# Antibody Fv variants against a DUF1697 domain-containing protein

Target, a DUF1697 domain-containing protein: MRCKHQVQYLALLRGVMPMGPNRIPKMSDLVQLLGTSGLDNVSSYIQSGNVICETSISAKELARHIHQLILEKIGANLAIIVKEKSDLEKAILQNPFPEELDSSRIHLVFTNSHISTERLTEVREMNFTDEIFAVGETCLYMYLPRDARIKKLNNNFLEKKLGIIATTRKLSVIKKLIDRMD

Starting antibody Fv: VH: EVQLLESGGGLVQPGGSLRLSCAASGFNFRKFRMSWVRQAPGKGLEWVSSINDDNSNTYYADSVKGRFTISRDNSKNTLYLQMNSLRAEDTAVYYCARLSAHEEANNREKAVWGQGTTVTVSS VL: QAVLTQPASLSASPGASASLTCTLRSGISIYYLSIYWYQQKPGSPPQYLLRYRTDSNKQQGSGVPSRFSGSKDASANAGILLISGLQSEDEADYYCMIWHDDHAVFGGGTKLTVL

Here is the predicted structure of the unmutated complex.
Amino acid sequence: MRCKHQVQYLALLRGVMPMGPNRIPKMSDLVQLLGTSGLDNVSSYIQSGNVICETSISAKELARHIHQLILEKIGANLAIIVKEKSDLEKAILQNPFPEELDSSRIHLVFTNSHISTERLTEVREMNFTDEIFAVGETCLYMYLPRDARIKKLNNNFLEKKLGIIATTRKLSVIKKLIDRMD
Amino acid sequence: EVQLLESGGGLVQPGGSLRLSCAASGFNFRKFRMSWVRQAPGKGLEWVSSINDDNSNTYYADSVKGRFTISRDNSKNTLYLQMNSLRAEDTAVYYCARLSAHEEANNREKAVWGQGTTVTVSS
Amino acid sequence: QAVLTQPASLSASPGASASLTCTLRSGISIYYLSIYWYQQKPGSPPQYLLRYRTDSNKQQGSGVPSRFSGSKDASANAGILLISGLQSEDEADYYCMIWHDDHAVFGGGTKLTVL
């Protein structure tokens, strides 16, 4: 068999917007573009930019490949965060929030950046009133109730406070992505 | 201390209506899913309904769907169950509950059940 | 449709261990789910005992002795409540529960008798 060792990855596009320079007009066109660039079995899920593909290149090389291709062919300047199915499974298993919290308000924050222990401690010690921040092995977690009296916790806040590049998905989206991955 | 206090139970004829209330104290009520669980005499626990952090996401057991309506008033820390078209099989102790202890970051809030309020549906 | 099955009764001697099973109907895997356990004594509301999802993601209820512990039997697709060093006050009804599609599903309960 001449098939190279391939790994299935999830590429999460950070900061896809409905309008402006970081818009992706059609995800189907992005899927086709990525497929013709040498990635195998490419598919996407929903407009926020969740791309499943197979490749023999490394996760770091894949992130750069997808970033450059989108920049060159579409014009959007999007950071790419790459994870494997096992990272997502661990995120679900290690979810620190019990199910009686509204699961539609649980958000998972993914990064490939190193997180400073000092900065992480600072965020853990902050008072978010009704919102809750938690730390997992493969992601960070946010509970964002609709009736929060003060709304402070979000992806941009964490990026600034932690000095990282990160993107956020709802828990339900991650469960759907696990189902779509082999 | 964390408390849930039910009220509004009583004796009612088949086809009648009752409204149960549950006053919550000692925790941040608005961030939690709340539930009603009932127990018929000599029987096990049966989940009736749950409501997420606002009134827009509600869930019902098939046995009560269309007849019961769960709601909450987060400003008053109160959970409600409007029960219409009551039947004999609805006879039970009704518990207001937060079904598990919550442990996020440094949260110490306990799982809690109310004392229950009795609904008897009889001619 | 999610169904949890528990044996109706179980007897064990003081000082022994009791293993209470909670089996999830085939077609739904217990692997990603938390199993919640409650104790109910006659005339009282239920009380939360513990939650088990994995050895690194579990929670003991406030004031619940460490002789109560949770686990899973993957081959049986079941949650397990282990009570070691049985005491007479452990005689009670025990219910398991899961959340599935935002519905709480209770088992039928097991009456534990300590002889």

The site on the target includes a helix bearing Glu89, Ile92 and Leu93, followed by a loop that runs through Pro96, Phe97 and Pro98 to the acidic Glu99, Glu100 and Asp102. Nearby are the strand residues Ile132 and Tyr143, and loops carrying Asp130 and Pro145 to Arg149.

All structures and binding outcomes here come from computation, not measurement. Numbering is sequential along each chain and follows no antibody scheme. Each mutant is made from, and compared with, the parent sequence, meaning the best design so far.

## CDR-L3 and CDR-H3

Light-chain D102N removes the charge from an aspartate that only grazes target Ser103. Introducing it leaves predicted affinity about the same, and the parent sequence is kept. The asparagine makes no lasting target contact, so the charge appears dispensable.

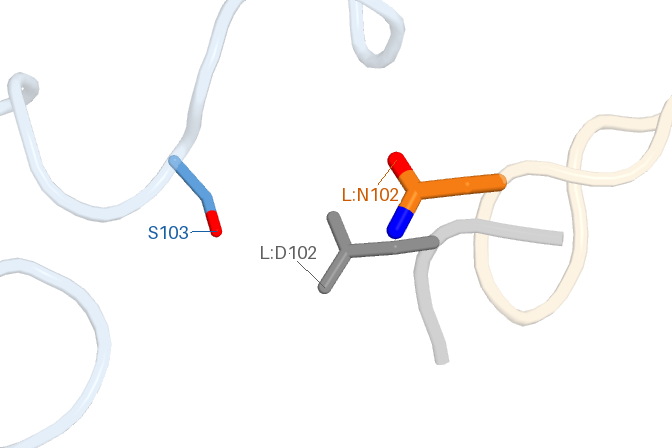
Light-chain D102N beside target Ser103, with the old side chain in gray, the new one in orange and the target in blue. These views use one predicted model apiece and draw its polar contacts as dashes; the text counts only contacts that most of the models share.

Heavy-chain S100I replaces a serine that lies against target Glu100 and hydrogen-bonds to it. Judged against the parent sequence, it confers weaker predicted binding. Isoleucine touches target Pro98 and Glu100 and bonds to the latter through its backbone, but this probably cannot make up for losing a small hydroxyl beside a carboxylate.

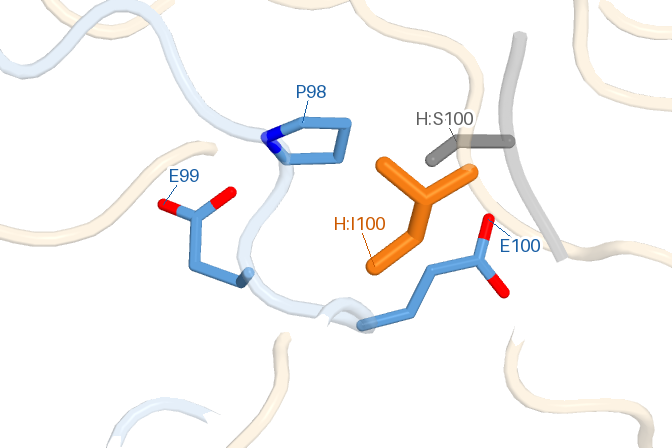
Heavy-chain S100I with target Pro98, Glu99 and Glu100.

## The light-chain face and the target helix

Light-chain Y32K replaces a tyrosine that hydrogen-bonds to target Glu89 and rests on Ile92 and Leu93. Predicted binding deteriorates sharply, and the complex cannot be modelled reliably. Lysine could in principle pair with the glutamate, but it likely covers the helix's nonpolar side chains less well than a ring does.

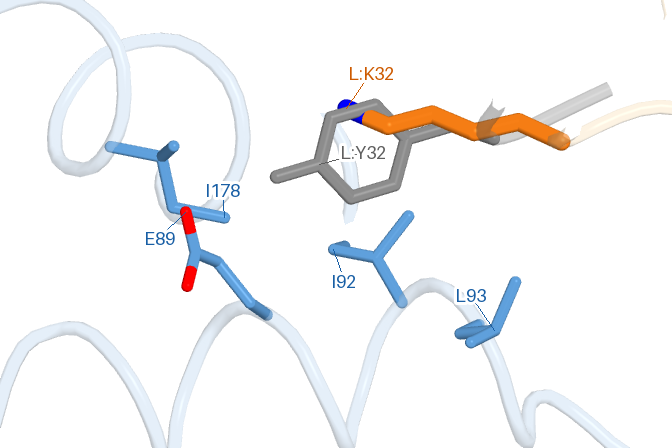
Light-chain Y32K with target Glu89, Ile92, Leu93 and Ile178.

Light-chain D102L returns to the aspartate at the edge of target Ser103. Introducing leucine greatly lowers predicted affinity, leaving no dependable binding geometry. So slight an original contact does not explain this, especially as asparagine is tolerated.

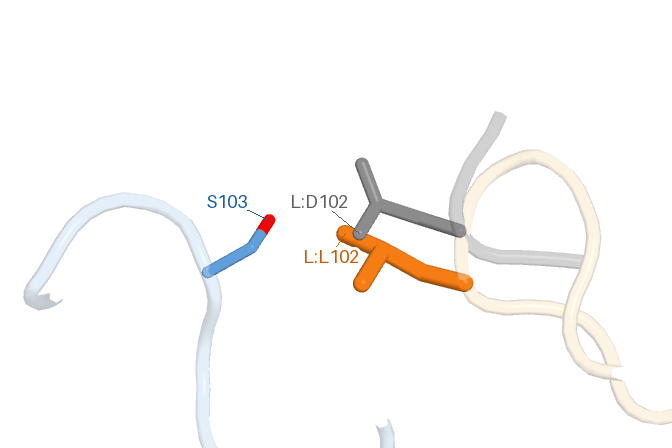
Light-chain D102L beside target Ser103.

Light-chain T54D changes a CDR-L2 threonine that sits against target Leu93. Compared with the parent sequence, it confers much weaker predicted binding. The antibody's placement becomes uncertain, plausibly because a carboxylate is costly to bury against leucine.

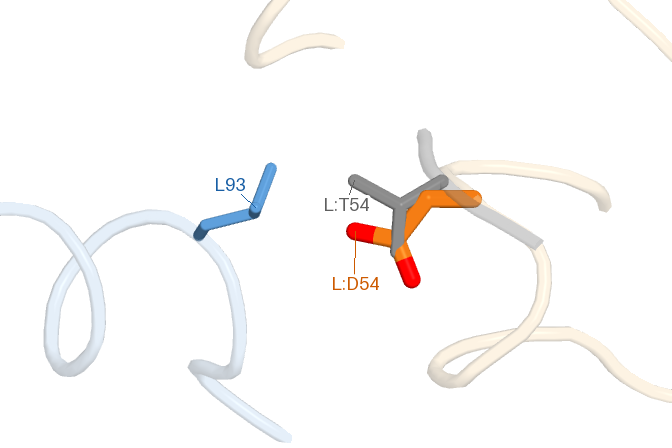
Light-chain T54D beside target Leu93.

Light-chain Y31D replaces a CDR-L1 tyrosine that also leans on target Leu93. Modelled binding falls steeply, with no convincing arrangement of the complex. The likely cause is similar: a broad packing surface gives way to a short, charged group beside a hydrophobic residue.

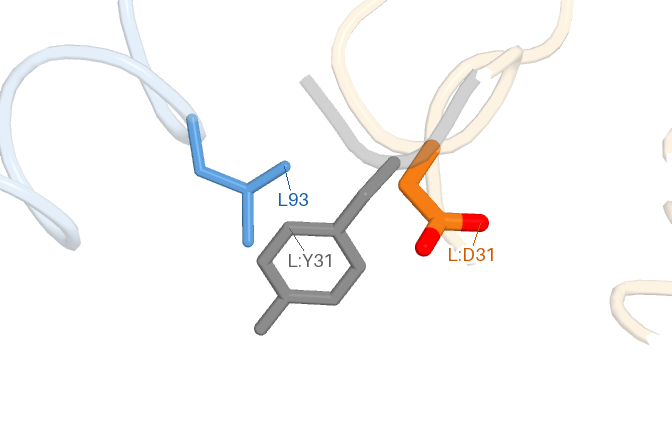
Light-chain Y31D beside target Leu93.

## Around the target's acidic loop

Light-chain S34K lengthens a serine that hydrogen-bonds to target Glu99. The mutation lowers predicted affinity by a wide margin and yields no trustworthy structure. Despite its complementary charge, lysine is probably too long for this space.

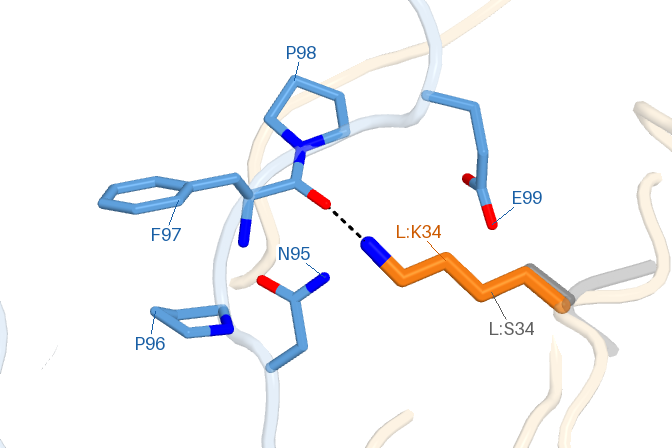
Light-chain S34K with the target loop from Asn95 to Glu99.

Light-chain R53Y replaces an arginine that forms a salt bridge with target Glu99, lies on Leu93, and hydrogen-bonds to the backbone of Ile92, Leu93 and Asn95. Against the parent sequence, it confers greatly diminished binding in the prediction. No clear docking emerges, presumably because tyrosine supplies neither the charge nor the spread of hydrogen-bond donors that engages helix and loop together.

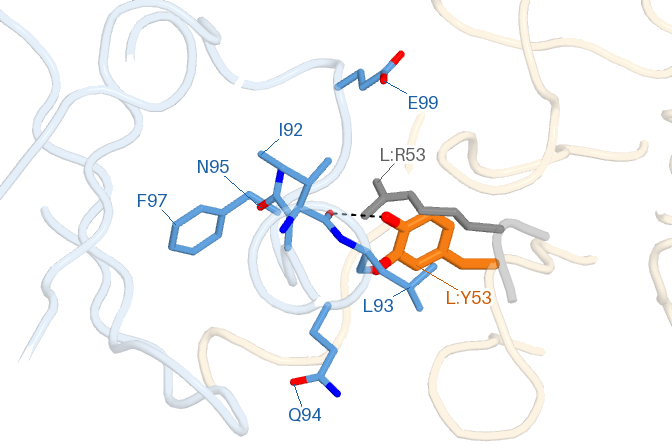
Light-chain R53Y with target Ile92, Leu93, Asn95 and Glu99.

Heavy-chain R33K alters a CDR-H1 arginine that bonds to the backbone of target Glu99 and lies along Glu100. Predicted binding is essentially unchanged, so the arginine stays. Lysine also lies along target Glu100, with a hydrogen bond between their backbones, suggesting that either long, basic residue can serve.

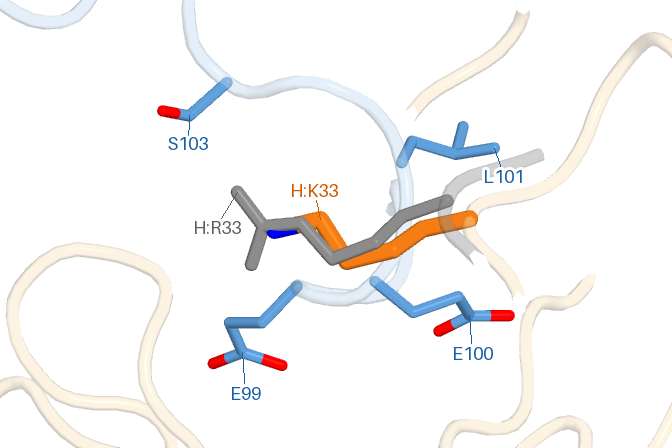
Heavy-chain R33K with target Glu99, Glu100, Leu101 and Ser103.

Heavy-chain N52K replaces a CDR-H2 asparagine hydrogen-bonded to target Asp102. Introducing it lowers predicted affinity. This happens even though lysine contacts that aspartate and forms a salt bridge, and heavy-chain Arg30 no longer sits close to the like-charged target Arg149. The ion pair may not repay the cost of confining and desolvating a longer side chain.

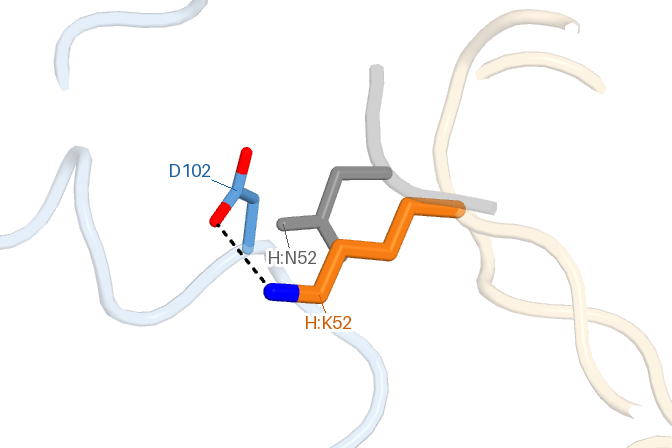
Heavy-chain N52K beside target Asp102.

Light-chain Y36D exchanges a tyrosine that hydrogen-bonds to target Glu99. Judged against the parent sequence, it confers far poorer computed binding, and the pose is unresolved. Aspartate is probably too short to keep the contact and would tend to repel the glutamate.

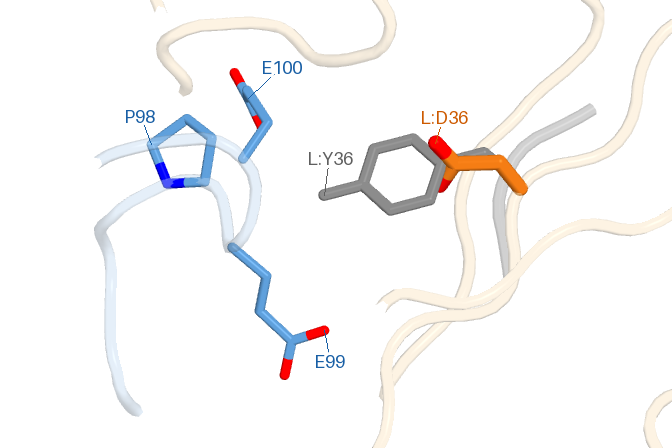
Light-chain Y36D with target Pro98, Glu99 and Glu100.

Heavy-chain R33Y puts a ring in place of the arginine that contacts target Glu99 and Glu100. Predicted binding deteriorates severely, with no reliable complex to inspect. Since lysine is accepted, this position seems to need positive charge, flexibility or both.

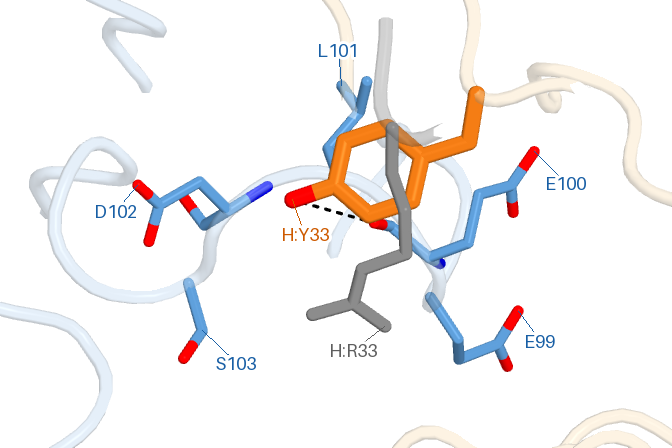
Heavy-chain R33Y with the target stretch from Glu99 to Ser103.

## CDR-H3 near target Pro98 and Ile132

Heavy-chain E104V, still made on the starting design, replaces a glutamate that just brushes target Ile132. Introducing it raises predicted affinity, and this mutant becomes the parent sequence. Valine nestles against target Pro96, Phe97 and Ile132, a nonpolar patch that likely suits it better than a carboxylate.

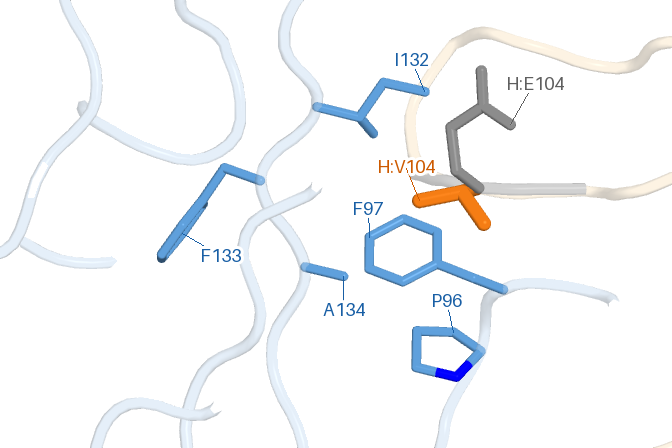
Heavy-chain E104V with target Pro96, Phe97 and Ile132.

Heavy-chain N107F enlarges an asparagine in marginal contact with target Ile132. Against the new parent sequence, it confers no appreciable change in predicted binding and is not kept. Phenylalanine also only skims the isoleucine, so its extra hydrophobic surface apparently goes unused.

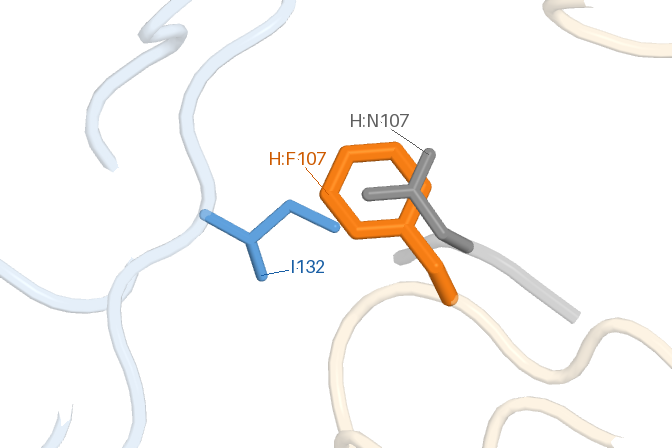
Heavy-chain N107F beside target Ile132.

Heavy-chain H102L replaces a histidine resting on target Pro98. Predicted binding improves greatly, and the mutation joins E104V in the parent sequence. Leucine rests on the same proline, perhaps as a better nonpolar match. Elsewhere, heavy-chain Asp53 trades a like-charge approach to target Asp147 for a hydrogen bond to its backbone, which may also contribute.

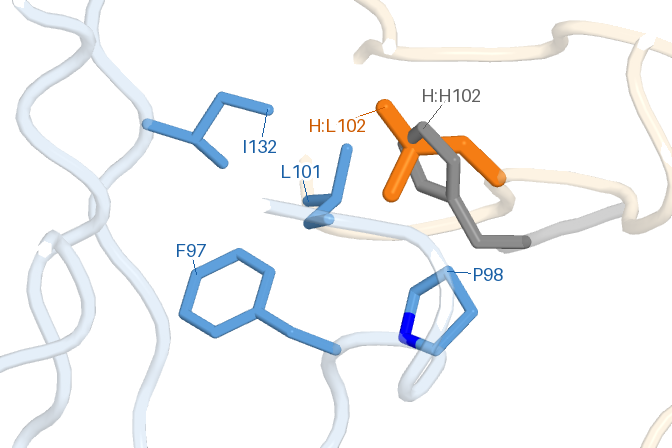
Heavy-chain H102L with target Phe97, Pro98, Leu101 and Ile132.

## CDR-L1 and CDR-H1

Light-chain S34A trims the serine that now bonds to target Glu99 through both side chain and backbone. The mutation keeps predicted affinity about level and is not carried forward. Alanine hardly reaches the glutamate, and hydrogen bonds from heavy-chain Ser100 to target Glu100 and from light-chain Arg53 to target Ile92 disappear. Meanwhile, heavy-chain Lys31 gains contact with target Ile132, and heavy-chain Arg33 rearranges its bonds to the loop backbone. Taken with S34K, this suggests that small size matters more here than the hydroxyl.

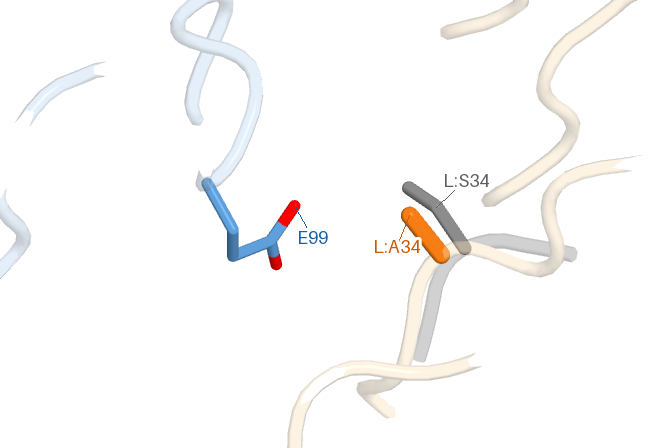
Light-chain S34A beside target Glu99.

Heavy-chain K31I replaces a lysine that lies against target Asp130 and bonds through its backbone to target Tyr143. Judged against the parent sequence, it confers improved predicted binding and is kept. Isoleucine preserves both contacts and adds packing against target Pro145, suggesting that nonpolar bulk is more useful here than charge.

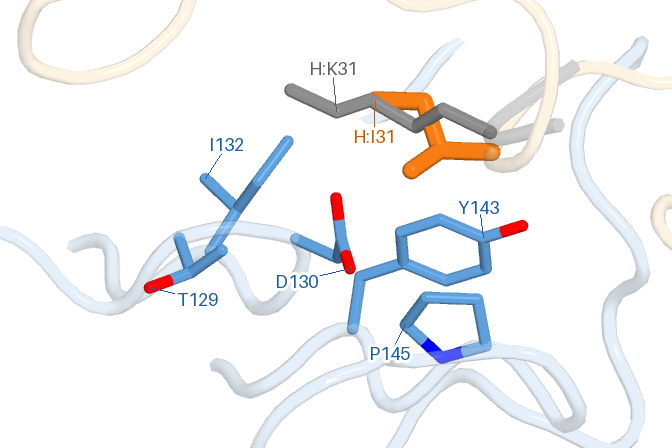
Heavy-chain K31I with target Asp130, Ile132, Tyr143 and Pro145.

## The whole interface

The best design combines heavy-chain K31I/H102L/E104V with the starting light chain. Its interface is modelled with confidence, and it is predicted to bind far better than the start.

Final sequence: VH: EVQLLESGGGLVQPGGSLRLSCAASGFNFRIFRMSWVRQAPGKGLEWVSSINDDNSNTYYADSVKGRFTISRDNSKNTLYLQMNSLRAEDTAVYYCARLSALEVANNREKAVWGQGTTVTVSS VL: QAVLTQPASLSASPGASASLTCTLRSGISIYYLSIYWYQQKPGSPPQYLLRYRTDSNKQQGSGVPSRFSGSKDASANAGILLISGLQSEDEADYYCMIWHDDHAVFGGGTKLTVL

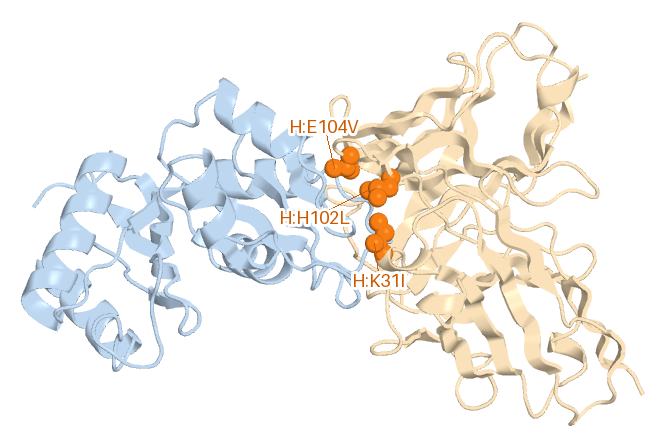
The whole final complex, with the target pale blue, the binder pale orange and the side chains of heavy-chain K31I/H102L/E104V as orange spheres.

At the target helix, the predictions favor covering Leu93 with light-chain Tyr31, Tyr32 and Thr54, and disfavor the charged replacements tried there. Light-chain Arg53 links the helix backbone to target Glu99, which also takes a hydrogen bond from light-chain Tyr36. Light-chain position 34 is best kept small, as serine or alanine.

Along the rest of the acidic loop, they favor arginine or lysine at heavy-chain position 33 and compact polar residues at heavy-chain Asn52 and Ser100. Adding lysine merely because a target carboxylate is near does not pay in these models.

Aliphatic side chains are favored where they reach nonpolar surface: heavy-chain Ile31 on target Pro145, heavy-chain Leu102 on target Pro98, and heavy-chain Val104 on target Pro96, Phe97 and Ile132. The predictions do not reward hydrophobicity everywhere: it adds nothing at heavy-chain position 107 and is best avoided at heavy-chain position 100 and light-chain position 102.